The binder covers a surface of a BlaI/MecI/CopY family transcriptional regulator from Bacillota that comprises two helices, the loop between them and neighbouring β-strands. It is an antibody Fv, numbered sequentially along each chain. All structures here are modelled, so every effect on binding is a prediction rather than a measurement.

Target: MPNRYGLSDTELEIMEMIWSSQCPIYFNQILDFFNNNGKDWKKQTLHTHLSHLIEKGALDCKNEGRKKAYFPKLTREQLTQRYAKSFLNNAFNGSLNLFLSSLTGNKKDCTQEELDELRDFLNKD

Starting design: VH: EVQLVESGGGLVQPGGSLRLSCAASGYTFDSPDMHWVRQAPGKGLEWVARVIPKFKLTSYNQKFKGRFTLSVDNSKNTAYLQMNSLRAEDTAVYYCARLLGGWWGQGTLVTVSS VL: DIQMTQSPSSLSASVGDRVTITCRSSQSISHSGYRNYLHWYQQKPGKAPKLLIYTTSNLASGVPSRFSGSGSGTDFTLTISSLQPEDFATYFCSQAQGDPLTFGQGTKVEIK

Structure prediction before any mutation:
């Protein structure tokens, strides 16, 4: 089952490290952490995970001399929001009425204005 | 309220050692990272080291050539800076800080003199 | 290492003056994503530094709106639009993009 960010468990662990830092984190710092905590990763293994995170738009990097430094491209909140929008599209085929019906059940607790605001939010780029 | 309190400063002879402590409260100590920054009398600020306590991930200013070691005890919400082979130029006020949170301790003075 | 050079090293000004301090980095600081790593600090004698501006232009909590920051690439500016008595202090820029983190040498703002 995917987490609320749409990441693998390993990818989330990496991102939690990245989000916890006030500075970019270097490749070898990440590798050393995992290998000191029960993994036996080669550099290519970590490179593959980081590449997937970059492809997903969660992570970015910059060369600093001979080292790569990694930093977050999205906040936890932004990534959660993106995953929720993808879930709406996949689970409800983009049907806002079906999604809103699922949220409210059989009770009509929301005003039409509230439903319109939610629909507008969900359709934003 | 976030609070950072340094301790362990004092007078030490060249070649000696000293361990500084930074006790944190008012936030989840294991995140975000915490920094040691020093300021020699009448001088600017110089970064020493940082740790992300949850991951015990450390980074050091290589200027100190491995003389300083940063560690954490998450059960006490405390970081430690072990300083070895001290030199006169290490005389400074040492601050612990959460740079993006904007919280700095009051500093602890280290004096290295014969 | 990324070196940070502030200008001027000191200045004298009167209450109400507009004050501008510049910070130049030896390498580009600003990057894509939601973070850049250029910050400004204020320090009064005998006190620890205080965060003023983070990520080039964002005011830290409790900082008056007369402070502002701008810039990109290698050139960054801290501006105080109308200097107040409590603003006489030393100001530092910093970069947290690369190890070692570095600070400008400081700019002392004194009463004229």
């Amino acid at each position: 089952m995917p987490n609320r960010y749409g990441l693998s468990d390993t990818e989330l662990e990496i991102m939690e490290m990245i989000w916890s830092s006030q500075c970019p984190i270097y490749f070898n710092q990440i590798l050393d952490f995992f290998n000191n905590n029960g993994k036996d990763w080669k550099k290519q293994t970590l490179h593959t995970h980081l590449s997937h995170l970059i492809e997903k738009g969660a992570l970015d990097c910059k060369n600093e001399g001979r080292k790569k430094a990694y930093f977050p491209k999205l906040t936890r909140e932004q990534l959660t929001q993106r995953y929720a929008k993808s879930f709406l599209n996949n689970a409800f085929n983009g049907s806002l009425n079906l999604f809103l019906s699922s949220l409210t059940g059989n009770k009509k607790d929301c005003t039409q204005e509230e439903l319109d605001e939610l629909r507008d939010f969900l359709n934003k780029d | 309220e976030v609070q950072l309190v340094e301790s362990g400063g004092g007078l030490v002879q060249p070649g000696g050692s000293l361990r500084l402590s930074c006790a944190a409260s008012g936030y989840t100590f294991d995140s975000p990272d915490m920094h040691w920054v020093r300021q020699a009398p009448g001088k600017g600020l110089e970064w020493v080291a940082r740790v992300i306590p949850k991951f015990k991930l450390t980074s050091y200013n290589q200027k100190f050539k491995g003389r300083f070691t940063l560690s954490v005890d998450n059960s006490k919400n405390t970081a430690y800076l072990q300083m070895n082979s001290l030199r006169a130029e290490d005389t400074a006020v040492y601050y612990c800080a959460r740079l993006l949170g904007g919280w700095w301790g009051q500093g602890t003075l280290v004096t290295v003199s014969s | 290492d990324i070196q940070m050079t502030q200008s001027p090293s000191s200045l004298s000004a009167s209450v109400g003056d507009r004050v501008t301090i510049t910070c130049r980095s030896s390498q580009s600081i600003s990057h894509s994503g939601y973070r850049n790593y250029l910050h400004w600090y204020q320090q009064k004698p005998g006190k620890a530094p205080k965060l003023l501006i983070y990520t080039t232009s964002n005011l830290a909590s409790g900082v008056p709106s007369r402070f502002s920051g701008s810039g990109s690439g290698t050139d960054f500016t801290l501006t105080i639009s109308s200097l107040q008595p409590e603003d006489f202090a030393t100001y530092f820029c910093s970069q947290a993009q690369g190890d070692p983190l570095t600070f400008g040498q400081g700019t002392k703002v004194e009463i004229k």

## Round 1: Two ring side chains

The first variant combines heavy-chain His35Val with light-chain Tyr37Val. His35 only grazes target Gln22 and Cys23, while Tyr37 rests against target Pro24 and Phe71. In silico, the pair should leave affinity about the same, and the starting design remains the current lead. Neither valine keeps a steady contact, suggesting that these rings are dispensable here.

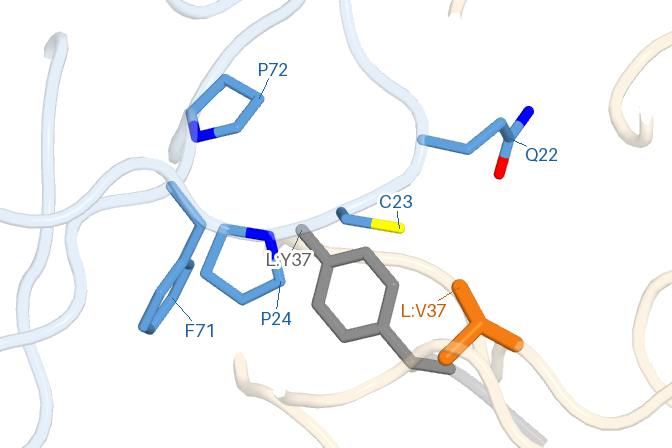
Light-chain Tyr37Val near target Pro24 and Phe71, with the old side chain gray, the new one orange and target residues blue. Here and below, any dashes link polar atoms that lie close in one sampled model; only those that persist from model to model count as bonds in the text.

## Round 2: Aromatics at polar positions

Heavy-chain Arg50Tyr accompanies light-chain Ser28Tyr/Ser32Phe. Arg50 hydrogen-bonds to target Ser21 and the Pro24 backbone, Ser28 through its backbone to target Lys62, and Ser32 to target Asp60. The variant shows reduced predicted binding and is dropped. Phe32 settles against target Pro24, Lys62, Ala69 and Phe71, but all those hydrogen bonds disappear. The new packing may not repay their loss, although no single mutation can be blamed.

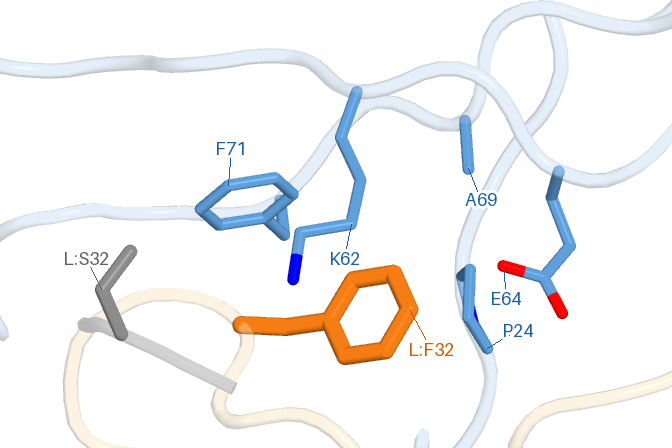
Light-chain Ser32Phe among target Pro24, Lys62, Ala69 and Phe71, with the old binder laid onto the new pose.

## Round 3: Heavy-chain CDR1

Heavy-chain Pro32Thr replaces a proline lying against target Gln22. With this mutation, predicted affinity rises, and the variant becomes the current lead. Thr32 only brushes target Ser20 and Gln22, so contacts do not explain the gain. Removing the proline ring may let the binder's loop settle more comfortably.

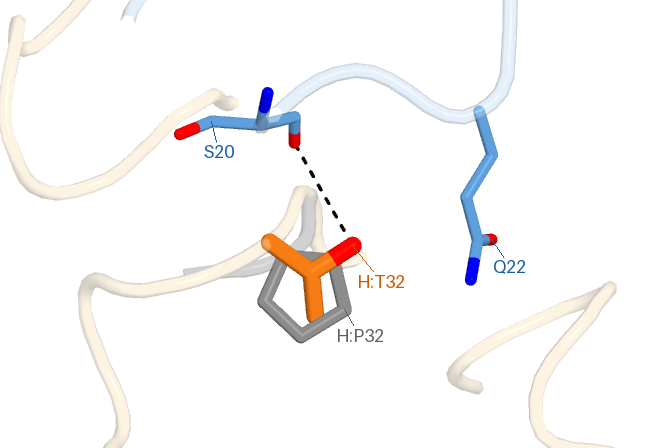
Heavy-chain Pro32Thr beside target Ser20 and Gln22.

## Round 4: Light-chain charges

Light-chain Arg35Gly/Asp99Gly removes two charges. Arg35 skims target Pro72, while Asp99 leans on target Tyr26 and hydrogen-bonds to it through the binder's backbone. The computed effect on binding is neutral, and the lead stands. Gly99 keeps that bond and adds one to target Glu64, probably softening the loss because backbone bonds need no side chain.

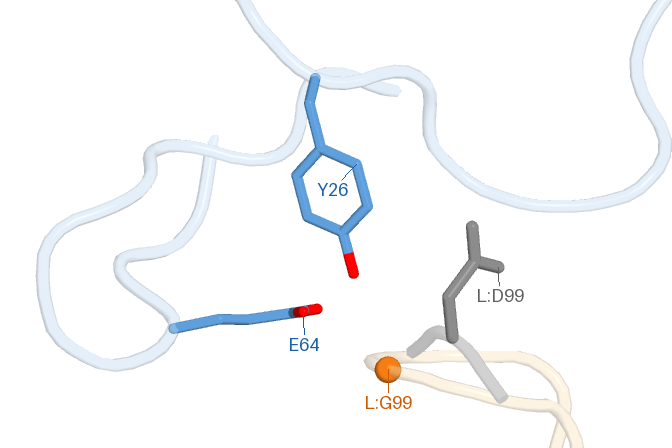
Light-chain Asp99Gly with target Tyr26 and Glu64.

## Round 5: Hydrophobic substitutions

Heavy-chain Thr32Leu/Ile52Met is paired with light-chain Ser32Trp. Thr32 brushes target Ser20 and Gln22, Ile52 packs against target Ser20, Ser21 and Ile25, and Ser32 now only grazes target Phe71. In silico, the combination should lower affinity sharply, and it is discarded. Met52 keeps the same partners, and Trp32 occupies the patch that Phe32 reached earlier. However, heavy-chain Asp33, Arg50 and Leu100 lose hydrogen bonds to the target's Ser20–Pro24 stretch. Added bulk may shift the Fv, though the cause is not isolated.

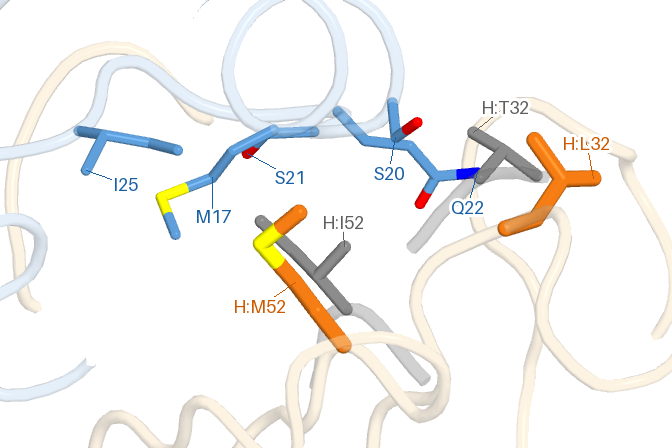
Heavy-chain Thr32Leu/Ile52Met near target Ser20, Ser21, Gln22 and Ile25.

## Round 6: Shorter polar residues

Heavy-chain Thr32Ser/Asp33Ser comes with light-chain Gln97Asn. Thr32 and Gln97 touch the target only lightly, whereas Asp33 lies against target Ser21 and Gln22 and hydrogen-bonds to the backbones of Ser20 and Gln22. This variant shows greatly reduced predicted binding and is set aside. Ser33 scarcely reaches target Ser21, and heavy-chain Arg50 loses its bond to that residue. Asp33Ser is the likeliest cause, since it removes the most contact, but it is not tested alone.

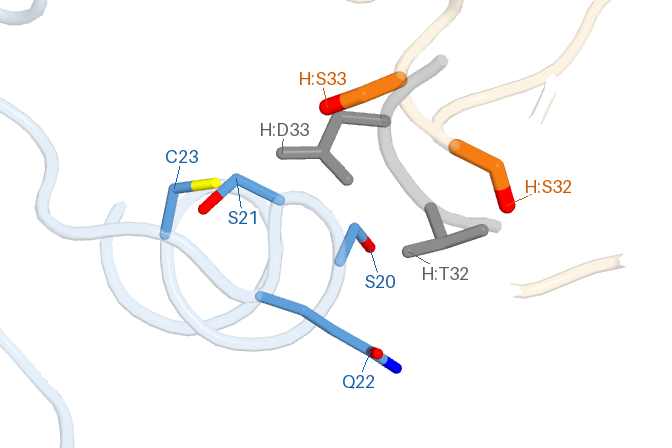
Heavy-chain Thr32Ser/Asp33Ser beside target Ser20, Ser21 and Gln22.

## Round 7: A hydroxyl in heavy-chain CDR2

Heavy-chain Phe55Tyr modifies a ring that sits against target Glu16, Met17 and Phe33. With tyrosine, modelled affinity stays roughly where it was, so phenylalanine remains. Tyr55 still covers target Met17 and Phe33 and hydrogen-bonds to the Met17 backbone. Slightly reduced packing nearby may offset that bond.

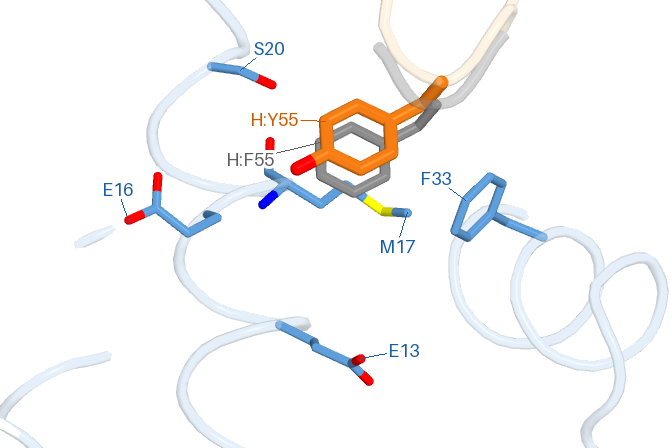
Heavy-chain Phe55Tyr with target Glu16, Met17 and Phe33.

## Round 8: An amide at the same position

Heavy-chain Phe55Asn puts a small polar group in place of the ring on target Glu16, Met17 and Phe33. The predicted effect on binding is strongly negative, and the mutation is rejected. The complex cannot be modelled reliably, so its contacts are unknown. Asparagine is presumably too short and polar to cover this hydrophobic patch.

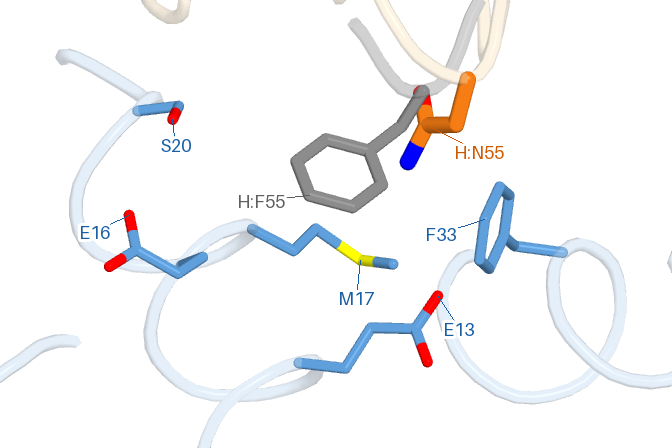
Heavy-chain Phe55Asn laid onto the earlier design's pose, near target Met17 and Phe33.

## Round 9: An aromatic position on each chain

Heavy-chain Phe55Tyr returns at the same patch alongside light-chain Tyr37Lys, which removes a ring touching target Gln22, Pro24 and Phe71. In silico, affinity should be essentially unaltered, and neither is adopted. Tyr55 again covers target Met17 and Phe33, while Lys37 merely grazes target Gln22. As in round 1, Tyr37 appears replaceable.

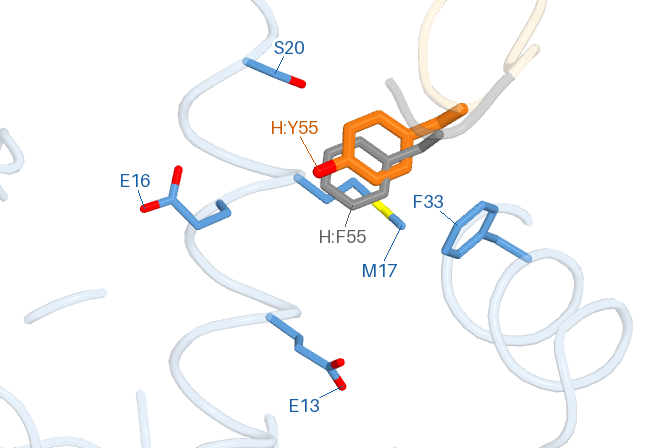
Heavy-chain Phe55Tyr near target Met17, Ser20 and Phe33.

## Round 10: Light-chain position 35

Light-chain Arg35Gly, now alone, deletes the side chain skimming target Pro72. The variant shows unchanged predicted binding and is not retained. Gly35 makes no lasting contact, while nearby Gly33 gains a backbone bond to target Pro72 and heavy-chain Asp33 loses one to target Ser20. The arginine seems to contribute little.

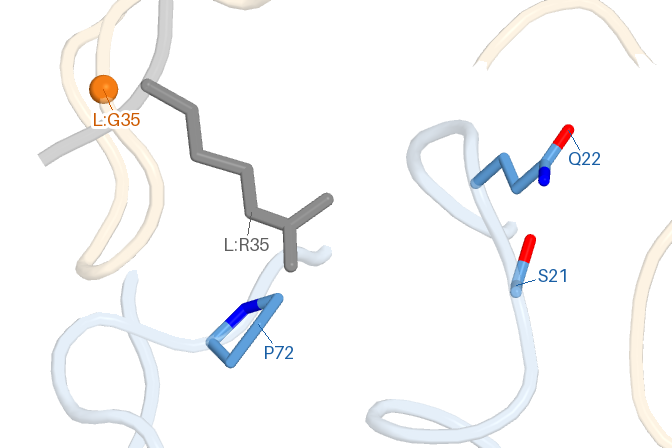
Light-chain Arg35Gly near target Ser21, Gln22 and Pro72.

## Round 11: Heavy-chain CDR2 and light-chain CDR3

Heavy-chain Ile52Leu is combined with light-chain Gln97Tyr. Ile52 contacts target Ser20, Ser21 and Ile25, and Gln97 just reaches target Pro24 and Glu64. With the pair, computed affinity rises, and both enter the current lead. Leu52 keeps target Ser20 and Ser21, leaving Ile25 to heavy-chain Leu57. Tyr97 packs against target Lys62 and bonds to it through the binder's backbone, while heavy-chain Thr32 gains a bond to target Gln22. An aromatic ring suits lysine's long hydrocarbon stem, but either mutation could account for the gain.

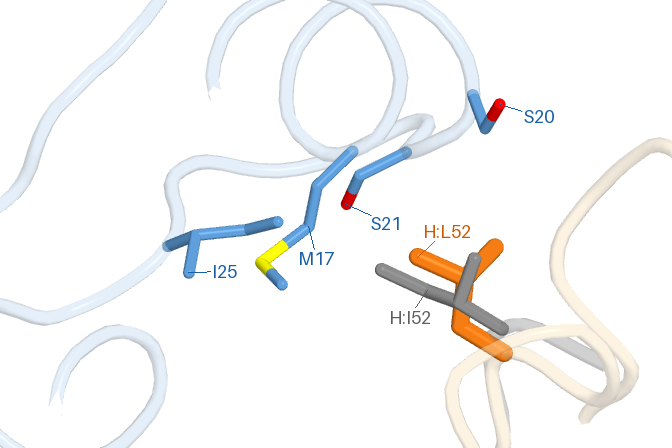
Heavy-chain Ile52Leu with target Ser20, Ser21 and Ile25.

## Round 12: Light-chain position 31

Light-chain His31Phe exchanges a ring resting on target Phe71 for a less polar one. The modelled effect on binding is neutral, and histidine stays. Phe31 makes the same contact, suggesting that either flat ring serves.

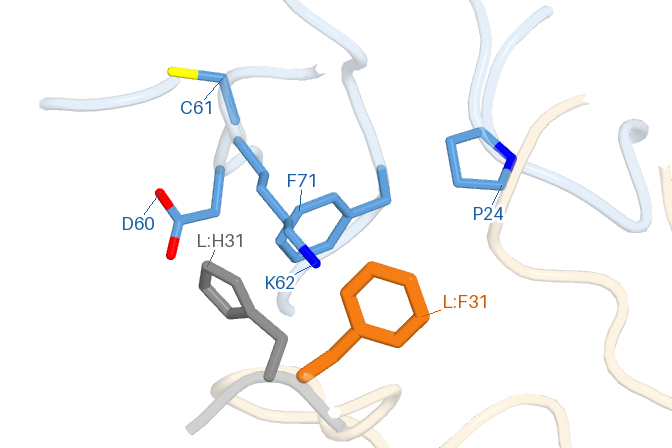
Light-chain His31Phe against target Phe71.

## Round 13: Methionine in heavy-chain CDR2

Heavy-chain Phe55Met, at the target's Glu16, Met17 and Phe33 patch, joins light-chain His31Phe, at target Phe71. In silico, the pair should lower affinity, and the lead is kept. Met55 still touches target Met17 and Phe33, but heavy-chain Leu57 loses target Ile25. Because His31Phe alone is neutral, methionine is probably responsible: a flexible chain may cover this patch less well than a rigid ring.

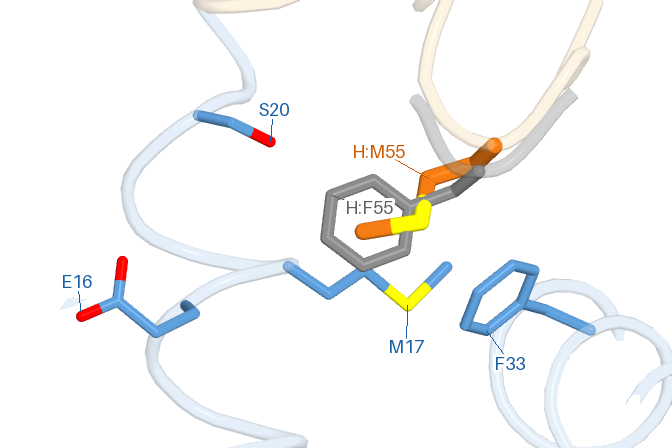
Heavy-chain Phe55Met with target Glu16, Met17 and Phe33.

## Round 14: Heavy-chain CDR2 and CDR3

In heavy-chain Phe55Tyr/Leu57Ile/Leu100Ala, the ring on target Met17 and Phe33 changes together with Leu57, which contacts target Met17, Ile25 and Gln29, and Leu100, which packs against and bonds to target Gln22. The variant shows improved predicted binding and becomes the current lead. Tyr55 bonds to the target Met17 backbone, and Ile57 keeps the leucine's partners. Ala100 hardly reaches target Gln22, but light-chain Tyr37 now packs against that residue and Cys23. The smaller alanine may let the target's loop nestle between the chains, although the mutations cannot be credited separately.

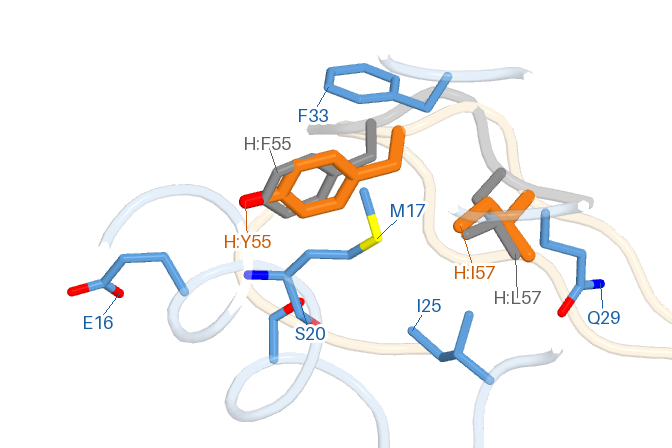
Heavy-chain Phe55Tyr/Leu57Ile with target Met17, Ile25, Gln29 and Phe33.

## The resulting design

The best design carries heavy-chain Pro32Thr/Ile52Leu/Phe55Tyr/Leu57Ile/Leu100Ala and light-chain Gln97Tyr. Its interface is modelled with confidence, and its predicted binding is far better than that of the start.

Final design: VH: EVQLVESGGGLVQPGGSLRLSCAASGYTFDSTDMHWVRQAPGKGLEWVARVLPKYKITSYNQKFKGRFTLSVDNSKNTAYLQMNSLRAEDTAVYYCARLAGGWWGQGTLVTVSS VL: DIQMTQSPSSLSASVGDRVTITCRSSQSISHSGYRNYLHWYQQKPGKAPKLLIYTTSNLASGVPSRFSGSGSGTDFTLTISSLQPEDFATYFCSQAYGDPLTFGQGTKVEIK

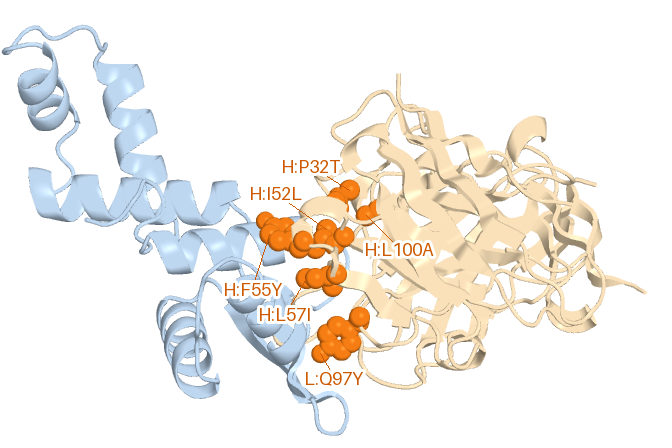
The final complex, with the target pale blue, the binder pale orange and side chains differing from the start as orange spheres.

The predictions favor an aromatic ring, phenylalanine or tyrosine, at heavy-chain 55 over target Met17 and Phe33, flanked by branched hydrophobic residues at 52 and 57. Asparagine there, and probably methionine, should be avoided. Along the target's Ser20–Pro24 stretch, they favor hydrogen-bonding side chains: heavy-chain threonine over proline at 32 and, on evidence from combined mutations, Asp33 and Arg50. Light-chain tyrosine at 97, facing target Lys62, and heavy-chain alanine at 100 each belong to a favored combination. Light-chain positions 31, 35, 37 and 99 tolerate the substitutions tried. Large aromatics at light-chain 32 appear only in variants predicted to bind less well, a caution against adding packing at the expense of the hydrogen bonds to the target's central loop.